# Side-chain requirements of a nanobody against an anti-sigma factor antagonist

A site that mixes small hydrophobic side chains with long charged ones poses a double problem: a binder must cover the nonpolar surface without stranding the polar groups beside it. The target here, an anti-sigma factor antagonist from Phycisphaerae, offered such a site on its helices and adjoining loops. All structures and outcomes were computed, and no affinity was measured.

Target: MNDRTPLKVTTSDHDGARVLHPQGEIGYQEAPEFRTFVRAAFDAKPRAVVVDLGGVAYMGTPGVATLVEGLQISKRVGIPLVVAAMNDRVRAIFEIARLHTVFKIAASVDEAVKP

Starting nanobody: QVQLVESGGGLVQPGGSLRLSCAASGSIADFDGHGWYRQAPGKQRELVAHILLLDFAIYADSVKGRFTISRDNAKNTVYLQMNSLKPEDTAVYYCNEVVIDNLDRPTRPPRGYESWGQGTQVTVSS

Predicted complex (target, then binder):
């Protein structure tokens, strides 16, 4: 029996930026659904895509890979991708994976949505 | 336990080429990231090249166009092809491998871990 709380993703728009608000943990079981939201955000052709990681307690390798796929889409279509509001645990994972050298990172969603 | 073994360093003239190899010895490990770093005397260790998840490679500006990182998954080996070598490329080169923890093992540390080789000397004589 799987006791995990399902991943919940909401979206919002701010001055043409599309903001994703995943809540929970993003591992092997959650990554396929999260990927769908990331792709849909870019398909909407916003000014920018922002991923609010403030509700994300932890990410495993599959979750991190989904963000890297998002970065690849971002570079291909020319729409900026910003990750925001990481807690220390998620930030440590970004640093060990060297993602802090390639992602635009903001301390808050408010900063991430600014042009 | 995995040990990383670098090879391919040596002395080369300016303009020459070297190919560094990094192989995991002992148990085969499924690494999430692969990289090369270097440290010149009196300087801090710096990134040279890194393959991120999904084979997304990054390079230091000083080596772009001259160095190529690649991976042979069948041999569990990472390579650094170094062309057009310059005296400023002289350094000890270190292999780096990364594992990111995942949610399947909640009792492990929440951070991933990384492994380093012992280094191989590259010397480009002027």
């Amino acid at each position: 029996m799987n006791d995990r709380t399902p991943l919940k993703v909401t979206t919002s728009d701010h001055d043409g930026a599309r903001v994703l608000h995943p809540q929970g943990e993003i591992g092997y079981q959650e990554a396929p659904e999260f990927r769908t939201f990331v792709r849909a955000a870019f398909d909407a052709k916003p000014r920018a895509v922002v991923v609010d990681l403030g509700g994300v307690a932890y990410m495993g390798t599959p979750g991190v890979a989904t963000l890297v796929e998002g970065l690849q889409i971002s570079k291909r279509v020319g729409i900026p991708l910003v990750v925001a509001a990481m807690n220390d645990r998620v930030r440590a994972i970004f640093e060990i994976a060297r993602l802090h050298t390639v992602f635009k990172i903001a301390a808050s969603v408010d900063e991430a949505v600014k042009p | 336990q995995v040990q990383l073994v670098e090879s391919g360093g040596g002395l080369v003239q300016p303009g020459g080429s070297l190919r560094l190899s990094c192989a995991a010895s002992g148990s085969i490990a499924d690494f999430d990231g692969h990289g090369w770093y270097r440290q010149a005397p009196g300087k801090q260790r710096e990134l040279v090249a890194h393959i991120l998840l999904l084979d997304f490679a990054i390079y230091a500006d000083s080596v772009k166009g001259r160095f190529t990182i690649s991976r042979d998954n069948a041999k569990n080996t990472v390579y650094l092809q170094m062309n057009s070598l310059k005296p400023e490329d002289t350094a000890v080169y270190y292999c780096n491998e990364v594992v990111i923890d995942n949610l399947d093992r909640p009792t492990r540390p929440p951070r991933g871990y990384e492994s380093w080789g012992q280094g191989t000397q590259v010397t480009v004589s002027s």

Numbering runs sequentially along each chain, rather than by an antibody scheme. Residues belong to the binder unless assigned to the target. Initially, CDR2 lay against target Val68 and its neighbours, while Glu114 in CDR3 formed a salt bridge with target Arg98. Each variant was compared with the parent sequence, the best design up to that point.

## 1. CDR1 and CDR3

With Ile28→Leu, Asp32→Asn, Asp101→Tyr and Leu103→Ala, predicted binding improved. The nanobody shifted, and position 32 lost its hydrogen bond to target Thr61. Leu103 had rested against target Arg4 and Tyr58, whereas Ala103 made a backbone hydrogen bond with that tyrosine. Positions 28 and 101 ended without stable contacts. The smaller alanine may have let CDR3 resettle, and all four changes were carried forward.

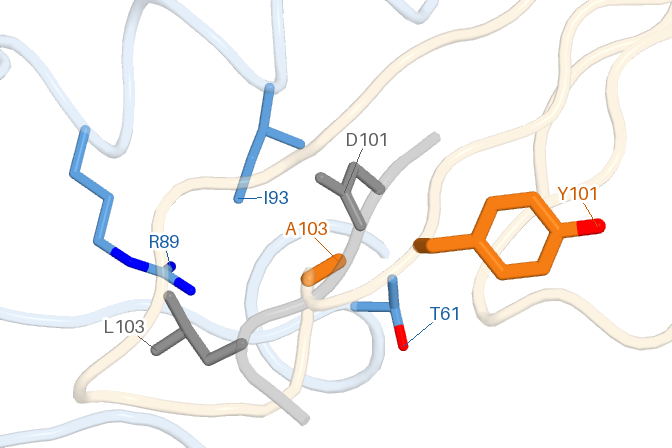
Leu103→Ala and Asp101→Tyr near target Thr61, Arg89 and Ile93, with the old binder overlaid on the new pose (old side chains gray, new orange, target blue). Throughout, dashed lines are the polar contacts of just the one model drawn; the text counts only contacts that most of the models share.

## 2. CDR2 and CDR3

Once Phe56→Leu and Thr107→Asn were in the sequence, predicted affinity was higher. The phenylalanine had covered target Val68, Leu71, Gln72 and Lys75; leucine instead met target Val102. Position 107 remained off the interface, while Phe31 exchanged target Ala97 for Thr61 and Val64. Fit perhaps mattered more than side-chain size. This variant became the parent sequence.

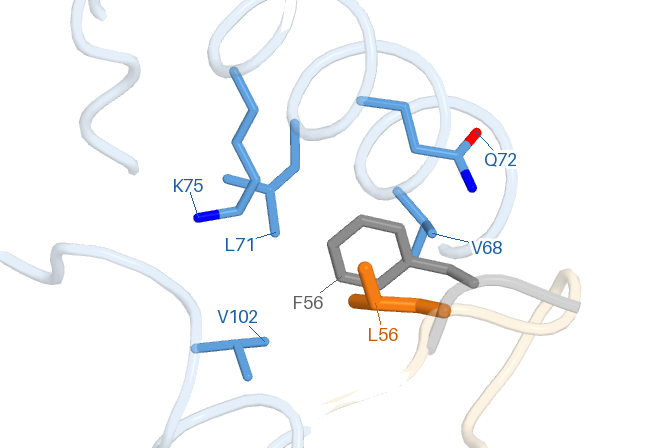
Phe56→Leu with target Val68, Leu71, Gln72, Lys75 and Val102.

## 3. All three CDRs

The variant carrying Gly33→Val, Leu53→Ile and Arg108→Glu showed increased predicted affinity. Valine added contacts with target Ala97 and Arg98, and Phe31 regained that alanine. Ile53 kept target Ala65 and Val68 but released Val64, and position 108 retained its backbone bond to target Arg89. The added nonpolar contact plausibly outweighed the loss of hydrogen bonds from His50 and Asn96 to target Arg98. These changes entered the parent sequence.

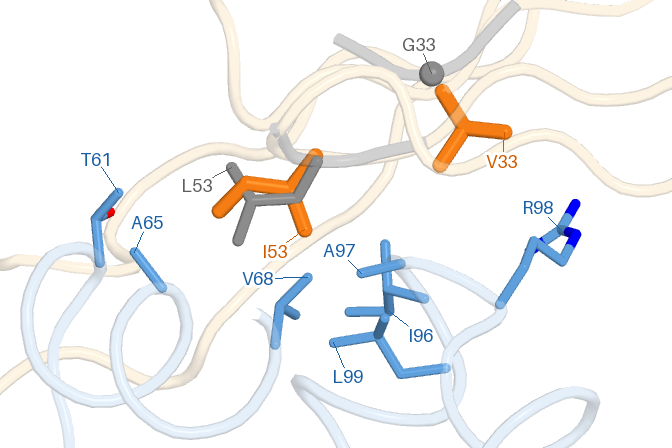
Leu53→Ile and Gly33→Val with target Ala65, Val68, Ala97 and Arg98.

## 4. CDR3

Relative to the parent sequence, Asp104→Asn, Arg111→Asp and Gly112→Ala made a much poorer predicted binder, which was discarded. Asn104 preserved the aspartate's hydrogen bonds to target Tyr58 and Thr61 but fitted less closely against the threonine. Ala112 met target Ile96, while Pro110 left target Arg89. A neutral amide may accept hydrogen bonds less strongly than a carboxylate, although this change was not isolated.

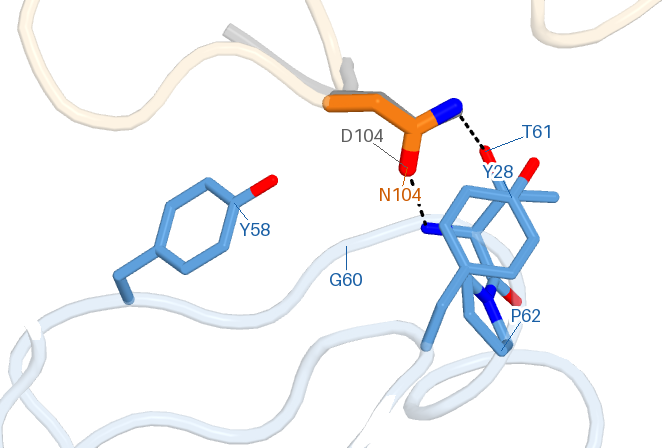
Asp104→Asn with target Tyr58, Gly60 and Thr61.

## 5. All three CDRs

In the variant with Val33→Tyr, Leu54→Trp, Asp104→Ile and Gly112→Phe, predicted binding was greatly diminished. Isoleucine, lacking a polar side chain, lost every contact of Asp104. The aromatic rings reached little new surface: Tyr33 kept valine's partners, Trp54 lost target Glu69, and Phe112 met target Ile96. The parent sequence was retained.

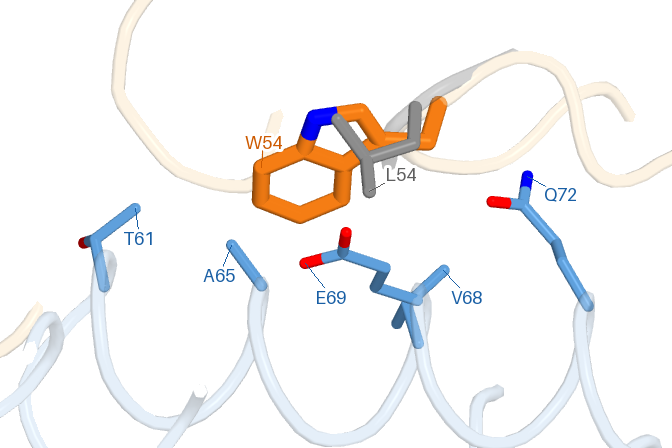
Leu54→Trp with target Ala65, Val68 and Glu69.

## 6. CDR1 and CDR3

When the binder acquired Val33→Met, Ile100→Leu and Pro110→Leu, the modelled complex was far less stable. Leu100 still covered target Ile96 and Ala97, but Met33 lost target Arg98 and Leu110 lost target Arg89. Removing proline's ring may also have loosened the loop. None was kept.

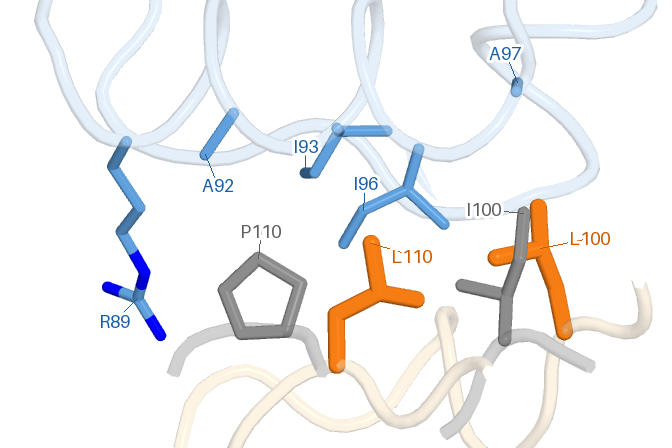
Pro110→Leu and Ile100→Leu with target Arg89, Ile93, Ile96 and Ala97.

## 7. CDR2 and CDR3

With Leu52→Ile, Arg105→Met and Glu108→Asp, predicted binding worsened, and the parent sequence stood. Both CDR3 positions kept their backbone bonds to target Arg89. Leu52 had fitted against target Arg98 and Val102, whereas isoleucine only grazed that region, perhaps because it branches nearer the backbone.

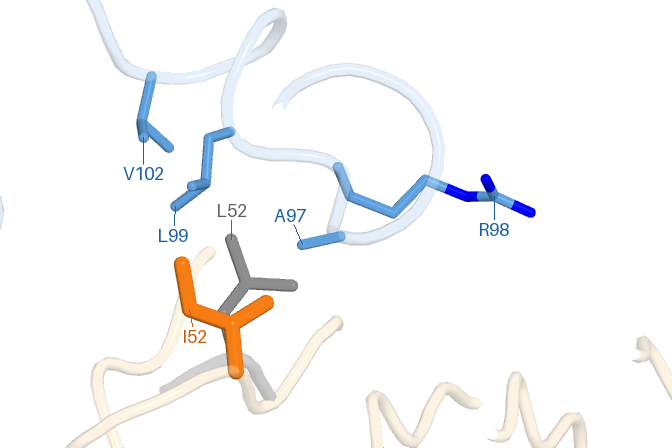
Leu52→Ile with target Ala97, Arg98, Leu99 and Val102.

## 8. CDR3

Once Arg105→Ser and Pro109→Tyr were introduced, predicted affinity was essentially unchanged. Serine preserved the bond to target Arg89, as a main-chain interaction allows. Unlike proline, Tyr109 touched target Arg89 and Ala92 and hydrogen-bonded to the target's Asp88 backbone, yet brought no net benefit. Neither change was adopted.

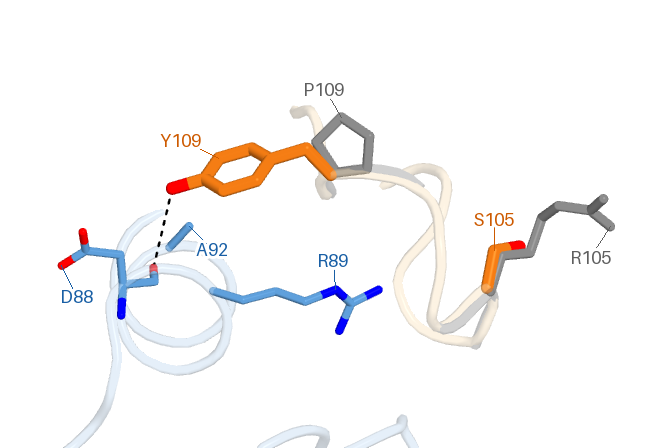
Pro109→Tyr and Arg105→Ser with target Asp88, Arg89 and Ala92.

## 9. CDR3

The variant bearing Val98→Ile and Asn102→Asp showed decreased predicted affinity and was set aside. Ile98 drew closer to target Arg98. Asp102 traded a backbone bond to target Arg89 for hydrogen bonds with target Tyr58 and Thr61, while Asp104 lost its bonds to that threonine and paired with target Arg4. The carboxylates apparently competed for one site.

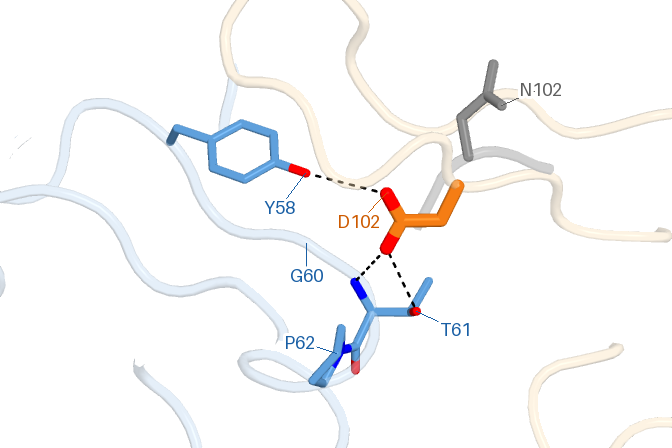
Asn102→Asp near target Tyr58 and Thr61, with the old binder overlaid on the new pose.

## 10. CDR1 and CDR3

Ala29→Ser and Pro109→Tyr made a roughly equivalent predicted binder, leaving the parent sequence in place. Position 29 stayed clear of the target, and the tyrosine again reached target Asp88 and Ala92 to no evident advantage.

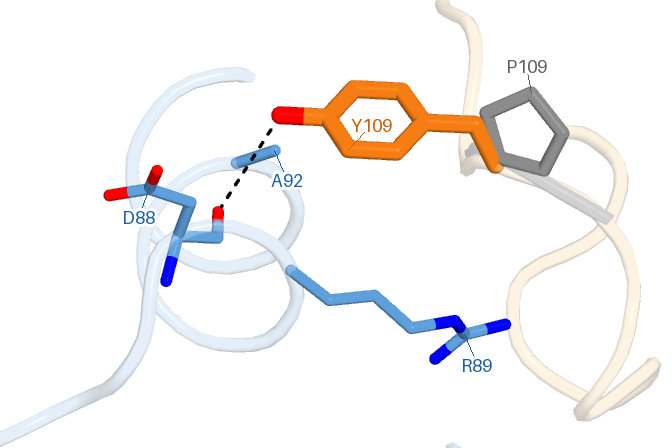
Pro109→Tyr with target Asp88, Arg89 and Ala92.

## 11. CDR2 and CDR3

In the variant with Ile53→Met, Val98→Trp, Pro106→Val and Pro110→Leu, predicted binding was sharply diminished. Met53 added target Val64, Trp98 met target Ile96, and Val106 kept target Tyr58. However, position 110 again lost target Arg89, and the Glu114 salt bridge broke, possibly disturbed by the bulky tryptophan. The variant was dropped.

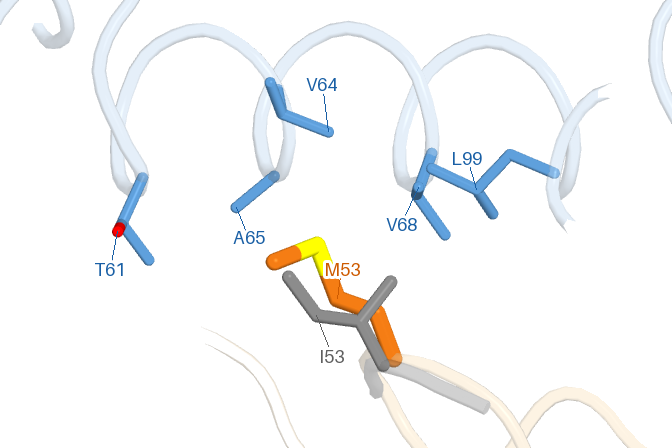
Ile53→Met with target Val64, Ala65 and Val68.

## 12. CDR1 and CDR3

With Phe31→Tyr, Tyr101→His, Asp104→Lys and Arg105→Ser, the modelled complex was much less stable and was not pursued. Tyr31 lost target Ala97, and His101 stayed off the interface. Lys104 made none of the aspartate's contacts, while Asn102, Ser105 and Pro110 loosened from target Arg89. Since Ser105 had been tolerated in variant 8, the charge reversal was a likelier cause.

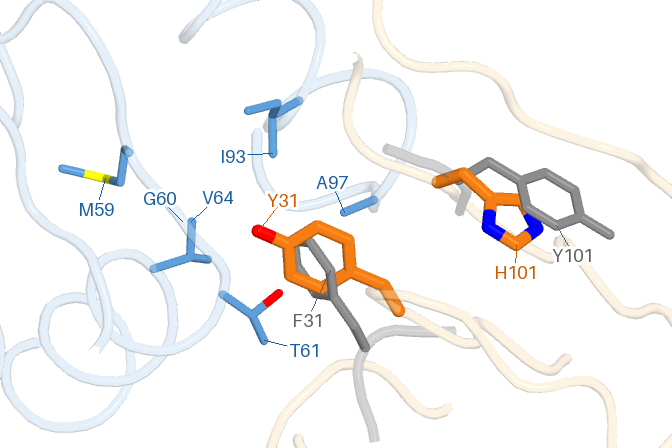
Phe31→Tyr and Tyr101→His with target Thr61, Val64, Ile93 and Ala97.

## 13. CDR2 and CDR3

With Leu52→Pro, Ala103→Val and Pro106→Ala, predicted binding worsened greatly. Pro52 exchanged target Arg98 and Val102 for Val68 and Leu99, and Leu56 also left target Val102. Val103 lost the backbone bond to target Tyr58, bonding to target Arg89 instead, while Ala106 kept its contact. Proline's constrained backbone may have distorted CDR2. The parent sequence remained.

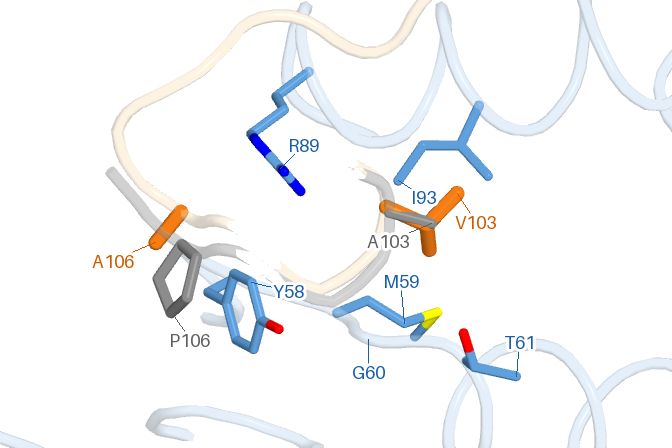
Ala103→Val and Pro106→Ala with target Tyr58, Gly60, Thr61 and Arg89.

## 14. CDR2 and CDR3

Once Ile58→Val and Arg111→Thr were present, predicted affinity was about the same. The shorter valine still reached target Val102, and position 111 still only brushed target Ile96, suggesting latitude at both positions. Neither change was carried forward.

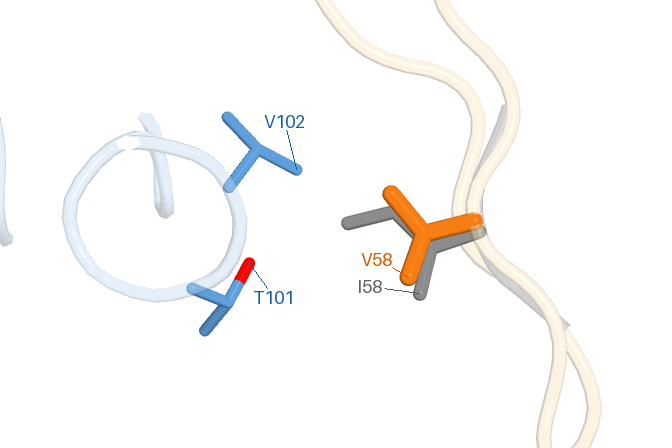
Ile58→Val with target Thr101 and Val102.

## 15. CDR1 and CDR3

The variant with Phe31→Tyr and Gly112→Ala showed decreased predicted affinity and was rejected. Tyr31 gained hydrogen bonds to the target backbone at Gly60 and Thr61 but again lost target Ala97. As in variant 4, Ala112 met target Ile96 and Asp104 no longer sat snugly against target Thr61, as had been true of Asn104. Either change could have been responsible.

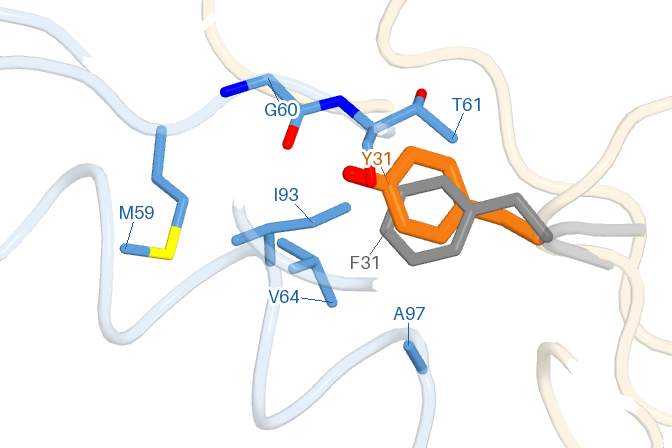
Phe31→Tyr with target Gly60, Thr61, Val64 and Ala97.

## 16. CDR3

Tyr101→Val and Pro109→Tyr gave a predicted binder comparable to the parent sequence, which was kept. Neither residue at 101 engaged the target, and Tyr109 added contact only with target Ala92, reinforcing the impression that both positions were peripheral.

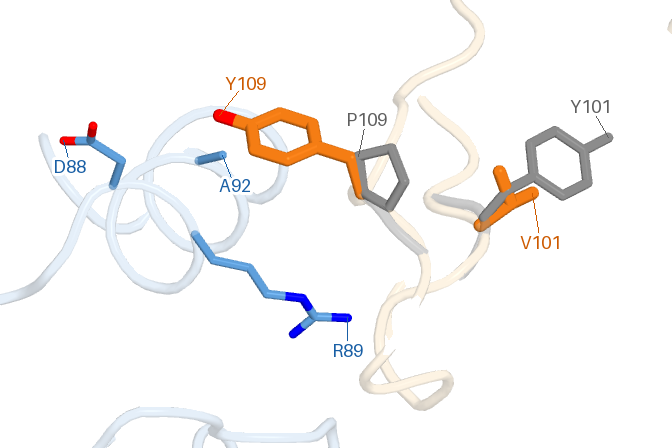
Pro109→Tyr and Tyr101→Val with target Asp88, Arg89 and Ala92.

## 17. CDR2 and CDR3

In the variant with Leu52→Arg, Leu56→Tyr and Asn102→Ile, predicted binding was severely diminished, and it was discarded. The complex could not be modelled reliably, so new contacts could not be assigned. Both leucines had touched target Val102, and placing a charge near that hydrophobic patch and target Arg98 may have been costly.

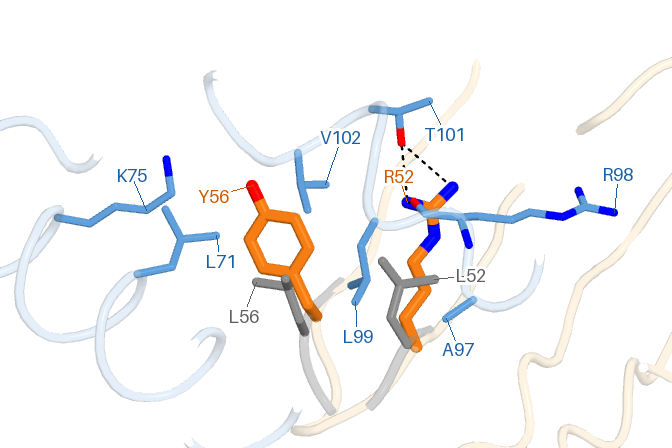
Leu52→Arg and Leu56→Tyr with target Arg98, Leu99 and Val102.

## What the predictions favored

Variant 3 was the best design overall, with a confidently modelled interface and far better predicted binding than the starting nanobody.

Final sequence: QVQLVESGGGLVQPGGSLRLSCAASGSLADFNVHGWYRQAPGKQRELVAHILILDLAIYADSVKGRFTISRDNAKNTVYLQMNSLKPEDTAVYYCNEVVIYNADRPNEPPRGYESWGQGTQVTVSS

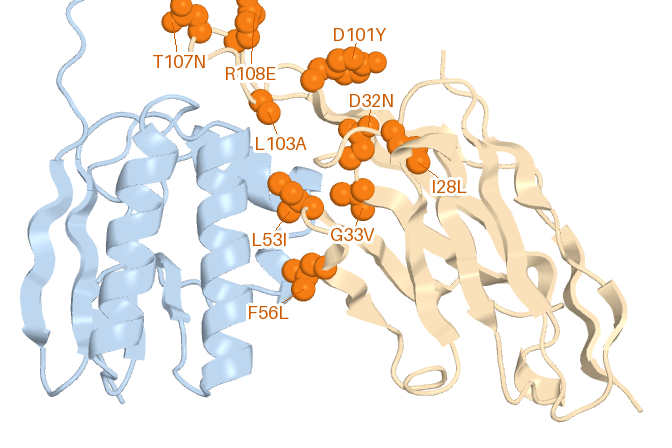
The final complex, with the target pale blue, the binder pale orange and side chains differing from the start as orange spheres.

Because changes came in groups, individual preferences remain inferences. The predictions favored moderately sized aliphatic side chains in CDR2: Ile53 and Leu54 against target Ala65 and Val68, and Leu52, Leu56 and isoleucine or valine at 58 around target Val102. Phe31, Val33 and Ile100 extended this nonpolar cover around target Ala97.

At the polar margins, they favored Asp104 at target Thr61, Glu114 opposite target Arg98, and a CDR3 backbone bonded to target Tyr58 and Arg89, with a small Ala103 and prolines at 106 and 110. Positions 29, 101, 109 and 111 tolerated substitution. The changes to avoid, on these predictions, were replacing Asp104, Leu52 or those prolines, adding a competing carboxylate at 102, putting tyrosine at 31, and enlarging residues 33, 98 or 112.